The target, a flavin reductase from Micromonospora: MRRPHLPLRPLWICAACARPWPCGEARVDLVRRYADDPAGLAGHLAGLLREATTDLDWICPEPPDPATIRRRFLGWSERMRHG

The starting design, a 94-residue minibinder: SAEKEMVEILKKAAKIYDKLKKILRKIKKNPKLSKKFKVVGKLVDRMLKVAETEPPKKAVKKMKKLYKKIEKVAWAILRGDDDGSDEELEELLN

Backbone model:
Amino acid sequence: MRRPHLPLRPLWICAACARPWPCGEARVDLVRRYADDPAGLAGHLAGLLREATTDLDWICPEPPDPATIRRRFLGWSERMRHG
Amino acid sequence: SAEKEMVEILKKAAKIYDKLKKILRKIKKNPKLSKKFKVVGKLVDRMLKVAETEPPKKAVKKMKKLYKKIEKVAWAILRGDDDGSDEELEELLN
């Protein structure tokens, strides 16, 4: 049975495939959902980045590396728009 | 499937955090519980890295072992058990 590729909070793993969210399928779904609204996608991902940073900060012994988590949430979508 | 088993283990870990969040103020006020909470965080971080980097069958085996350690420490926190030595906690991490 196919399951939606949504984040499982507060760990921020994909509830369908156990990869860090956004996984490959979630990225495809997001690009399709925001096909006519790339600025909307960027804003949506920035909001999710802030939520994930908050969740991971209180559950992890060290704060997440800001560059790494930014790349995870935003970097892939920026490359698609500039490429 | 191994991926399904990985997801189920991670869901259990997420539920542990749901419970711990309800008593987070108590945890933060007690240095011994705070130390145990940090151990839970280190074990979960290792589990997440295993899930990301290992083939699913290997990952499930390692994640089951990590989850048992996480559950043990989390249960001690939930019942307010602030005894236990730093050496015992370090053993769980190694």
């Amino acid at each position: 049975m196919r399951r939606p590729h949504l984040p499982l909070r507060p760990l921020w793993i994909c509830a369908a495939c156990a990869r860090p969210w956004p996984c490959g399928e979630a990225r495809v779904d997001l690009v399709r959902r925001y096909a006519d609204d790339p600025a909307g996608l960027a804003g949506h991902l920035a909001g999710l980045l802030r939520e994930a940073t908050t969740d991971l900060d209180w559950i992890c012994p060290e704060p997440p590396d800001p560059a790494t988590i930014r790349r995870r949430f935003l970097g892939w979508s920026e490359r698609m728009r500039h490429g | 499937s191994a991926e399904k088993e990985m997801v189920e283990i991670l869901k259990k870990a997420a539920k542990i955090y749901d419970k711990l969040k309800k008593i987070l103020r108590k945890i933060k006020k007690n240095p011994k519980l705070s130390k145990k909470f940090k151990v839970v965080g280190k074990l979960v971080d290792r589990m997440l890295k295993v899930a990301e980097t290992e083939p699913p069958k290997k990952a499930v085996k390692k994640m089951k072992k990590l989850y048992k350690k996480i559950e043990k420490v989390a249960w001690a926190i939930l019942r307010g058990d602030d005894d236990g030595s730093d050496e015992e906690l370090e053993e769980l991490l190694n």

The site consisted mostly of target loops, with a stretch from Leu8 to Pro20 and a patch where the helical Trp58 and Ile59 led into Cys60 and Pro61. The binder's first helix ran from target Ala18, past Leu8 and Leu11, to Trp58, and its second helix reached target Trp58, Pro61 and Pro20. All structures and outcomes came from computational prediction, and nothing was measured in a lab.

## Design 1: K21L

Binder Lys21, on the first helix, lay against target Trp58. With leucine there, the modelled interface deteriorated. No reliable pose emerged, but lysine's long, flexible chain may fit along the indole ring better than a branched one.

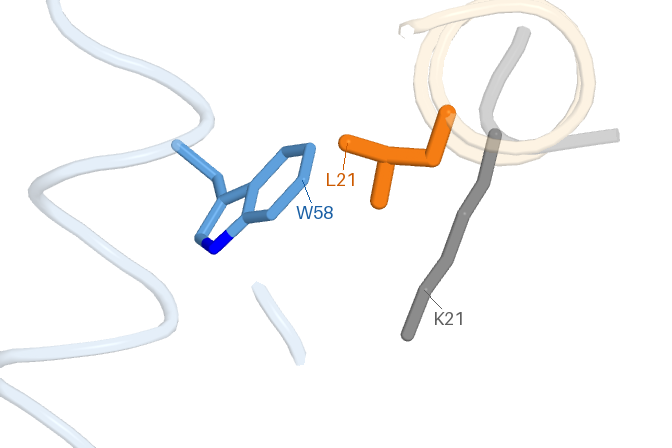
K21L beside target Trp58, with the old side chain in gray, the new one in orange and the target in blue. Throughout, dashed lines are the polar contacts of just the one model drawn; the text counts only contacts that most of the models share.

## Design 2: V7F

Binder Val7 rested on target Ala15 and Ala18. Phenylalanine brought a predicted loss relative to the start. The binder could not be placed with confidence, perhaps because the ring was too large for a spot so close to the target loop.

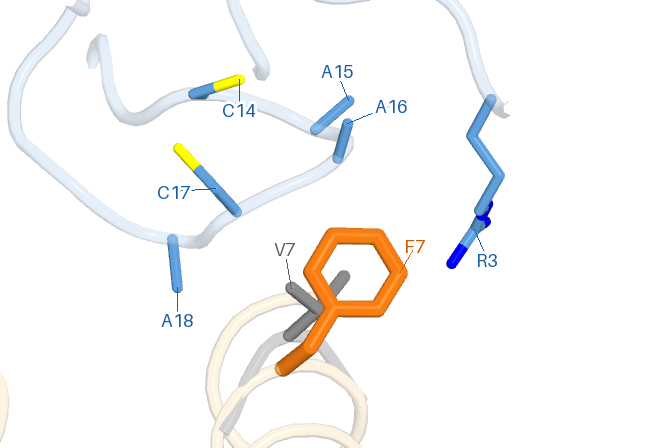
V7F with target Arg3 and the stretch from Cys14 to Ala18.

## Design 3: L48F

On the binder's second helix, Leu48 only grazed target Leu11 and Ile13. Substituting phenylalanine in the starting design was predicted to weaken binding. The resulting pose was too uncertain for contacts to explain why.

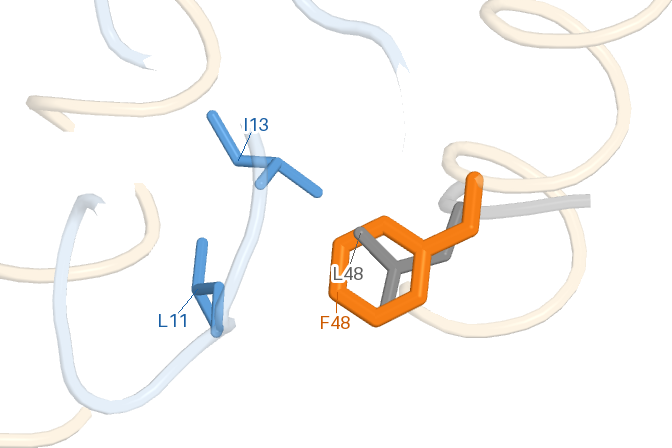
L48F near target Leu11 and Ile13.

## Design 4: A14Y

The methyl group of binder Ala14 sat against target Leu8 and Leu11. Tyrosine was expected to reduce affinity, so the start remained the best design so far. There was no dependable pose, and a rigid ring may have been hard to accommodate beside the two leucines.

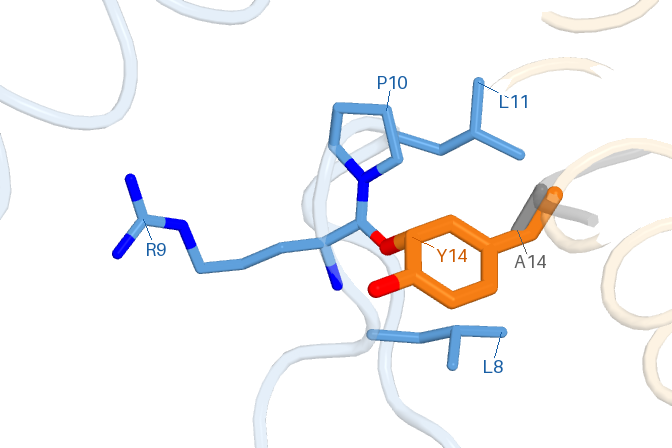
A14Y alongside target Leu8, Arg9, Pro10 and Leu11.

## Design 5: D45V

Binder Asp45, on the second helix, had no consistent contact with the target. Valine produced a large predicted gain and was carried forward. It packed against target Cys60, while binder Glu52 gained a backbone hydrogen bond with target Arg19. A carboxylate is costly to strip of water, so a small hydrophobic side chain probably let this helix settle more easily against the nonpolar patch.

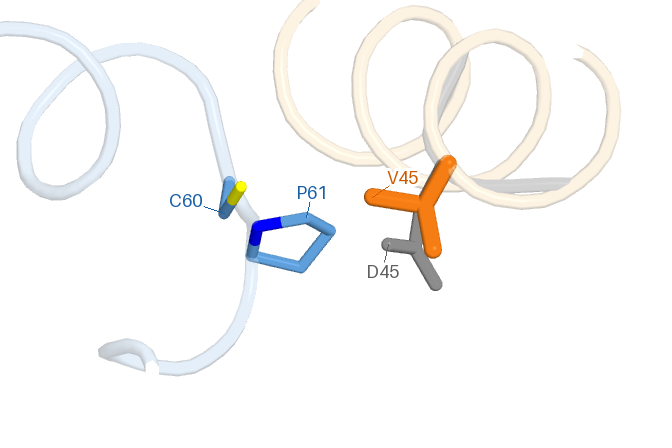
D45V next to target Cys60 and Pro61.

## Design 6: A51M

Binder Ala51 made only glancing contact with target Ala18. When methionine replaced it in the D45V design, the modelled interface deteriorated sharply. No trustworthy pose remained, which suggested that alanine's light contact had not meant there was room for a longer side chain.

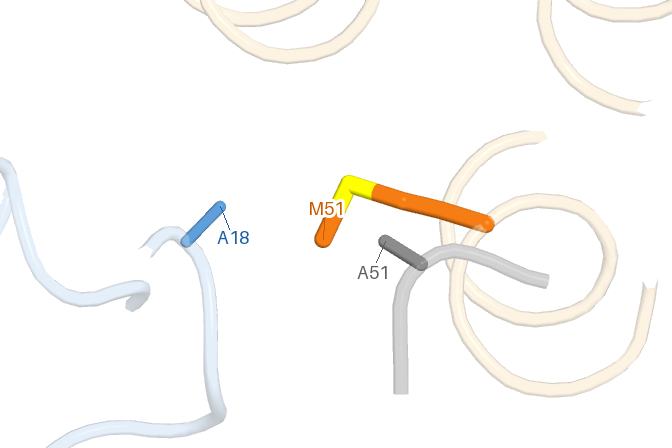
A51M beside target Ala18.

## Design 7: V7E

This substitution put a charge where binder Val7 met target Ala15 and Ala18. The predicted loss was large. The binder adopted a different pose, in which Glu7 had no lasting target contact. Taken with V7F, this suggested that the two alanines favor a partner that is both compact and nonpolar.

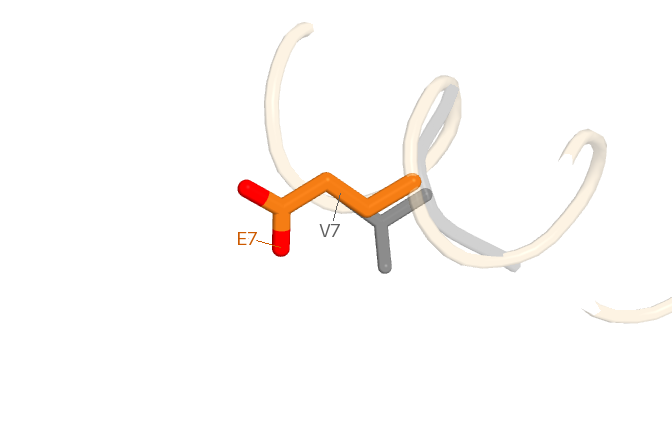
V7E with the old binder laid onto the new pose, and no target residue close enough to draw.

## Design 8: K11E

Binder Lys11 leaned on target Leu8 and, in the starting design, had also been near the like charge of target Arg3. Reversing its charge was predicted to weaken binding greatly. The complex could not be modelled reliably. Lysine's long hydrocarbon stem may have mattered more, by covering the leucine, than any repulsion from the arginine.

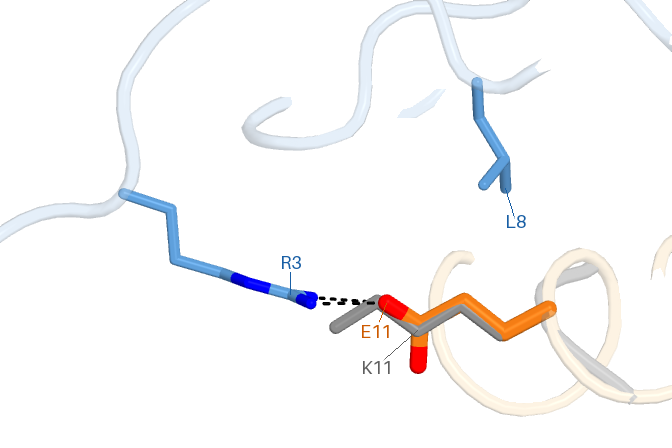
K11E with target Arg3 and Leu8.

## Design 9: K38M

Binder Lys38, on the second helix, brushed target Pro61. Methionine gave a predicted loss, leaving D45V as the best design so far. The new side chain touched the proline just as lightly, while binder Lys11 came close to target Arg3. That pairing of positive charges may have contributed.

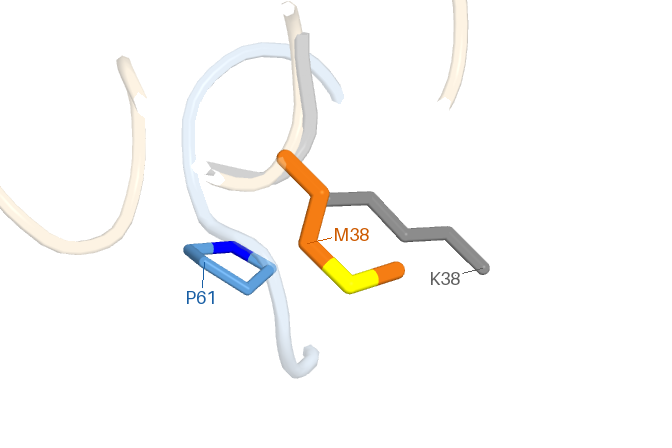
K38M near target Pro61.

## Design 10: A13V

On the first helix, binder Ala13 scarcely reached target Leu11. The modelled interface improved with valine, and A13V/D45V became the best design so far. Val13 packed against target Leu11, although binder Leu48 lost its packing there. The two added methyl groups probably closed a small hydrophobic gap.

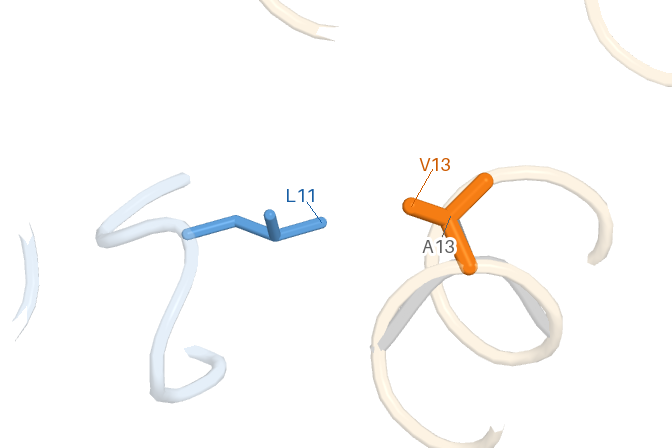
A13V beside target Leu11.

## Design 11: E52L

Binder Glu52 lay against target Pro20 and shared a backbone hydrogen bond with target Arg19. Leucine was expected to reduce affinity. It kept the proline contact but lost the hydrogen bond, a plausible cause of the decline.

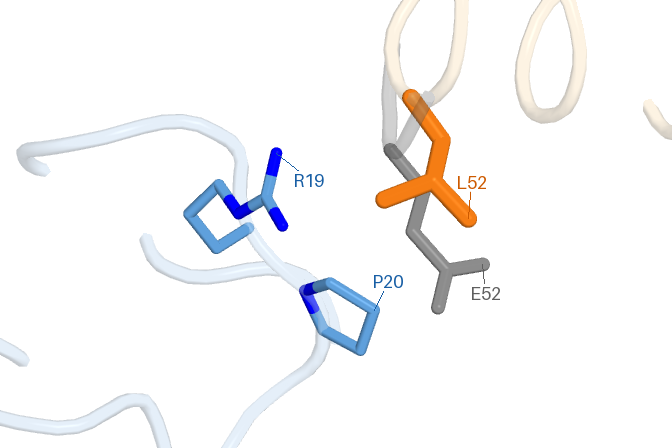
E52L with target Arg19 and Pro20.

## Design 12: K38M

Methionine again replaced binder Lys38, at the fringe of target Pro61, this time in the A13V/D45V design. Predicted binding was essentially unchanged, and the substitution was not kept. Met38 now packed against the proline, but that contact apparently added little.

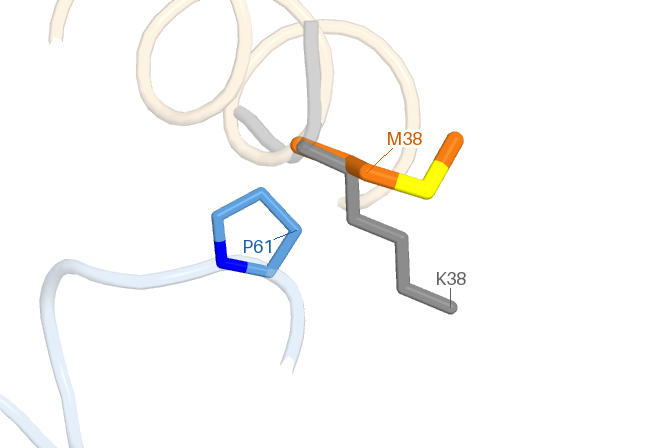
K38M next to target Pro61.

## Design 13: A14R

In the best design so far, binder Ala14 rested on target Leu8. Arginine made the modelled interface deteriorate. It reached target Leu8, Arg9 and Pro10, but binder Tyr17 lost its contact with that proline. The new packing may have come at the expense of a more useful interaction.

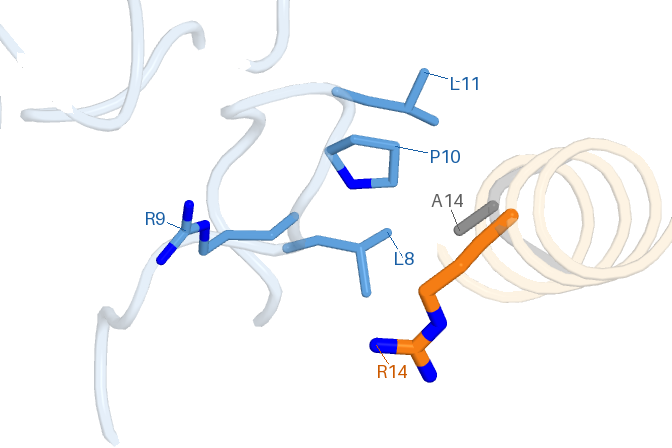
A14R alongside target Leu8, Arg9, Pro10 and Leu11.

## Design 14: L48I

Binder Leu48, in marginal contact with target Leu11 and Ile13, was exchanged for its isomer. The modelled interface held about level, so leucine stayed. Ile48 packed against target Ile13 and binder Glu3 met target Cys17, without evident benefit.

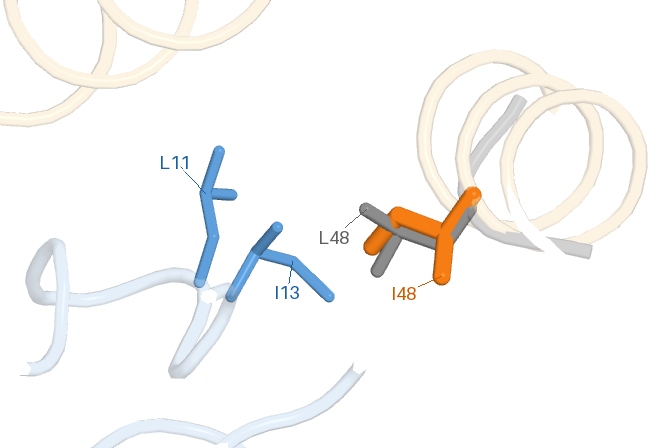
L48I near target Leu11 and Ile13.

## Design 15: A14K

Lysine took the place of binder Ala14 over target Leu8. Expected affinity hardly moved, and alanine was retained. Lys14 touched target Leu8 and Arg9 and hydrogen-bonded to the latter's backbone. Size alone therefore did not explain this position: lysine, with its slimmer tip, may have fitted where tyrosine and arginine were disruptive.

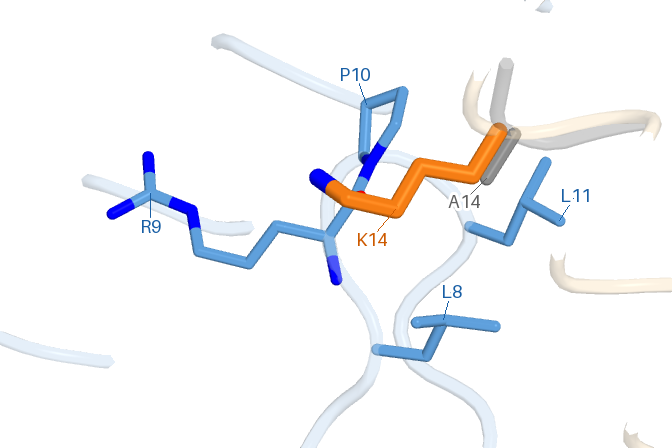
A14K with target Leu8, Arg9, Pro10 and Leu11.

## Design 16: L48F

Binder Leu48, still skimming target Leu11 and Ile13, was changed to phenylalanine, now with A13V/D45V present. There was no clear predicted gain or loss, and it was not carried forward. The ring packed against both residues, while binder Glu3 met target Cys17 and binder Ala14 met target Leu11. The two added valines may have steadied the interface enough to tolerate a substitution that had hurt the start.

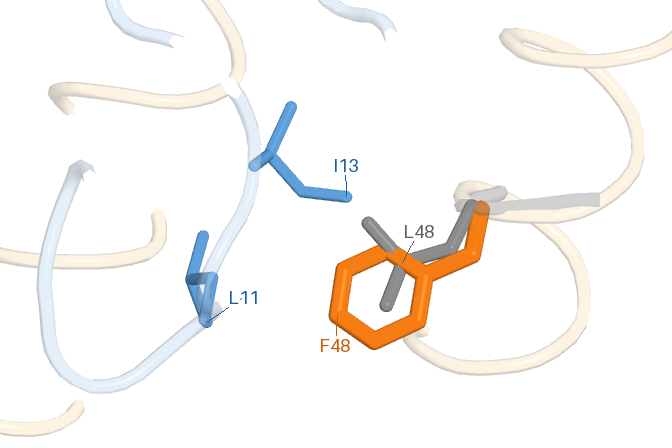
L48F beside target Leu11 and Ile13.

## Design 17: L24D

Binder Leu24, on the first helix, made hydrophobic contact with target Trp58. Aspartate was predicted to strengthen binding and joined the best design so far. It stayed against the tryptophan and added a hydrogen bond, presumably to the indole NH, which may have offset the cost of placing a charge there. Elsewhere, binder Glu3 gained contact with target Cys17, and binder Val45 recovered its packing on target Cys60.

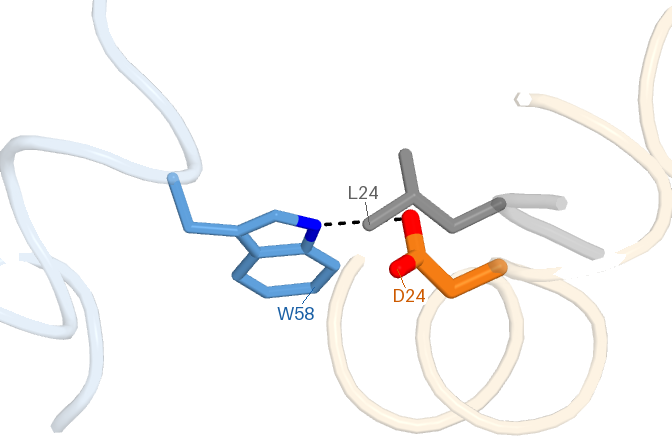
L24D next to target Trp58.

## Design 18: E3M

Near the binder's N-terminus, Glu3 lay against target Cys17. Methionine left predicted binding about the same and was not adopted. It kept that contact, while binder Lys4 approached the like charge of target Arg3 and binder Val7 lost target Ala18. Those shifts may have cancelled any hydrophobic benefit.

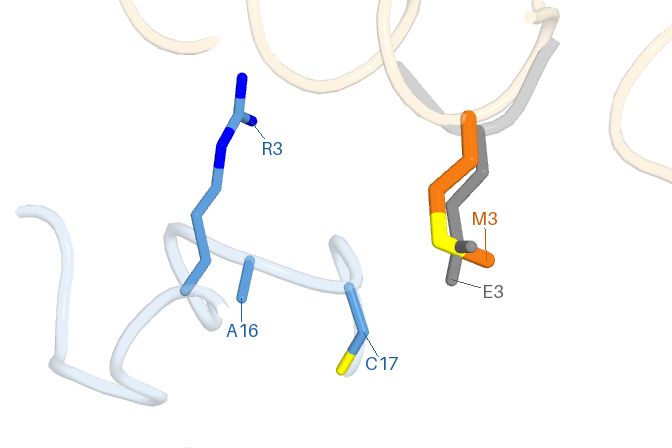
E3M with target Arg3, Ala16 and Cys17.

## Design 19: V13K

Binder Val13 was packed against target Leu11. Lysine was expected to reduce affinity severely. It found no stable partner, and the binder's Glu3, Leu10 and Ala14 lost contact with target Cys17, Leu11 and Leu8, respectively. New contacts from binder Leu20, Phe37 and Val44 did not compensate. As with A13V, the likely lesson was that target Leu11 favors close nonpolar packing from this position.

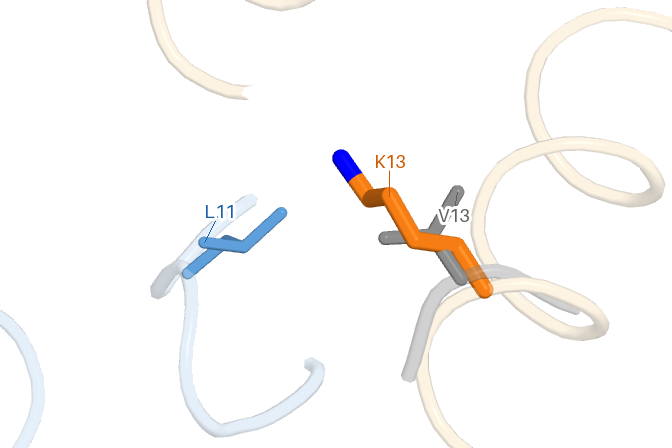
V13K near target Leu11.

## What the predictions favor

The best design overall was design 17, carrying A13V/L24D/D45V, with a confidently modelled interface and a large predicted gain over the start.

Its sequence: SAEKEMVEILKKVAKIYDKLKKIDRKIKKNPKLSKKFKVVGKLVVRMLKVAETEPPKKAVKKMKKLYKKIEKVAWAILRGDDDGSDEELEELLN

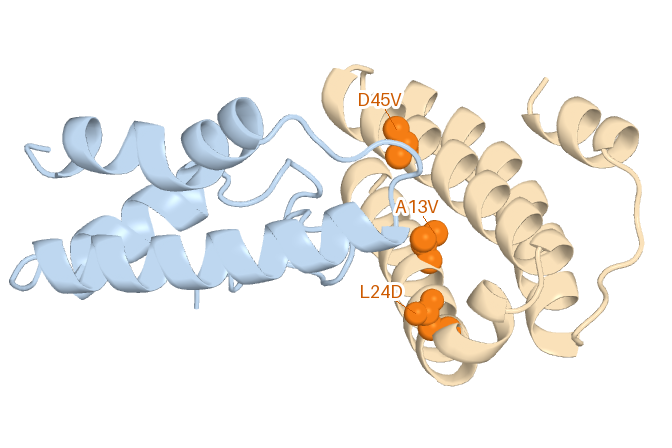
The final complex, with the target in pale blue, the binder in pale orange and the side chains of A13V/L24D/D45V as orange spheres.

The predictions favored compact hydrophobic side chains at three binder positions: Val7 against target Ala15 and Ala18, Val13 against target Leu11, and Val45 against target Cys60. At target Trp58, they favored packing from binder Lys21 together with a hydrogen bond from binder Asp24. Binder Lys11 was best kept over target Leu8, and binder Glu52 beside target Arg19 and Pro20. Binder Tyr17 bridged the two parts of the site, touching target Pro10, Leu11, Trp58 and Ile59. Like the binder's Met6, Leu10 and Phe37, it was never varied, so its importance was inferred from contacts alone.

On the binder, the predictions argued against charge at positions 7, 13 and 45, bulk at 7 and 51, tyrosine or arginine at 14, glutamate at 11, and leucine at 21 or 52. Extra packing from positions 14, 38 and 48 was neutral at best, so an added contact was not in itself a sign of higher predicted affinity.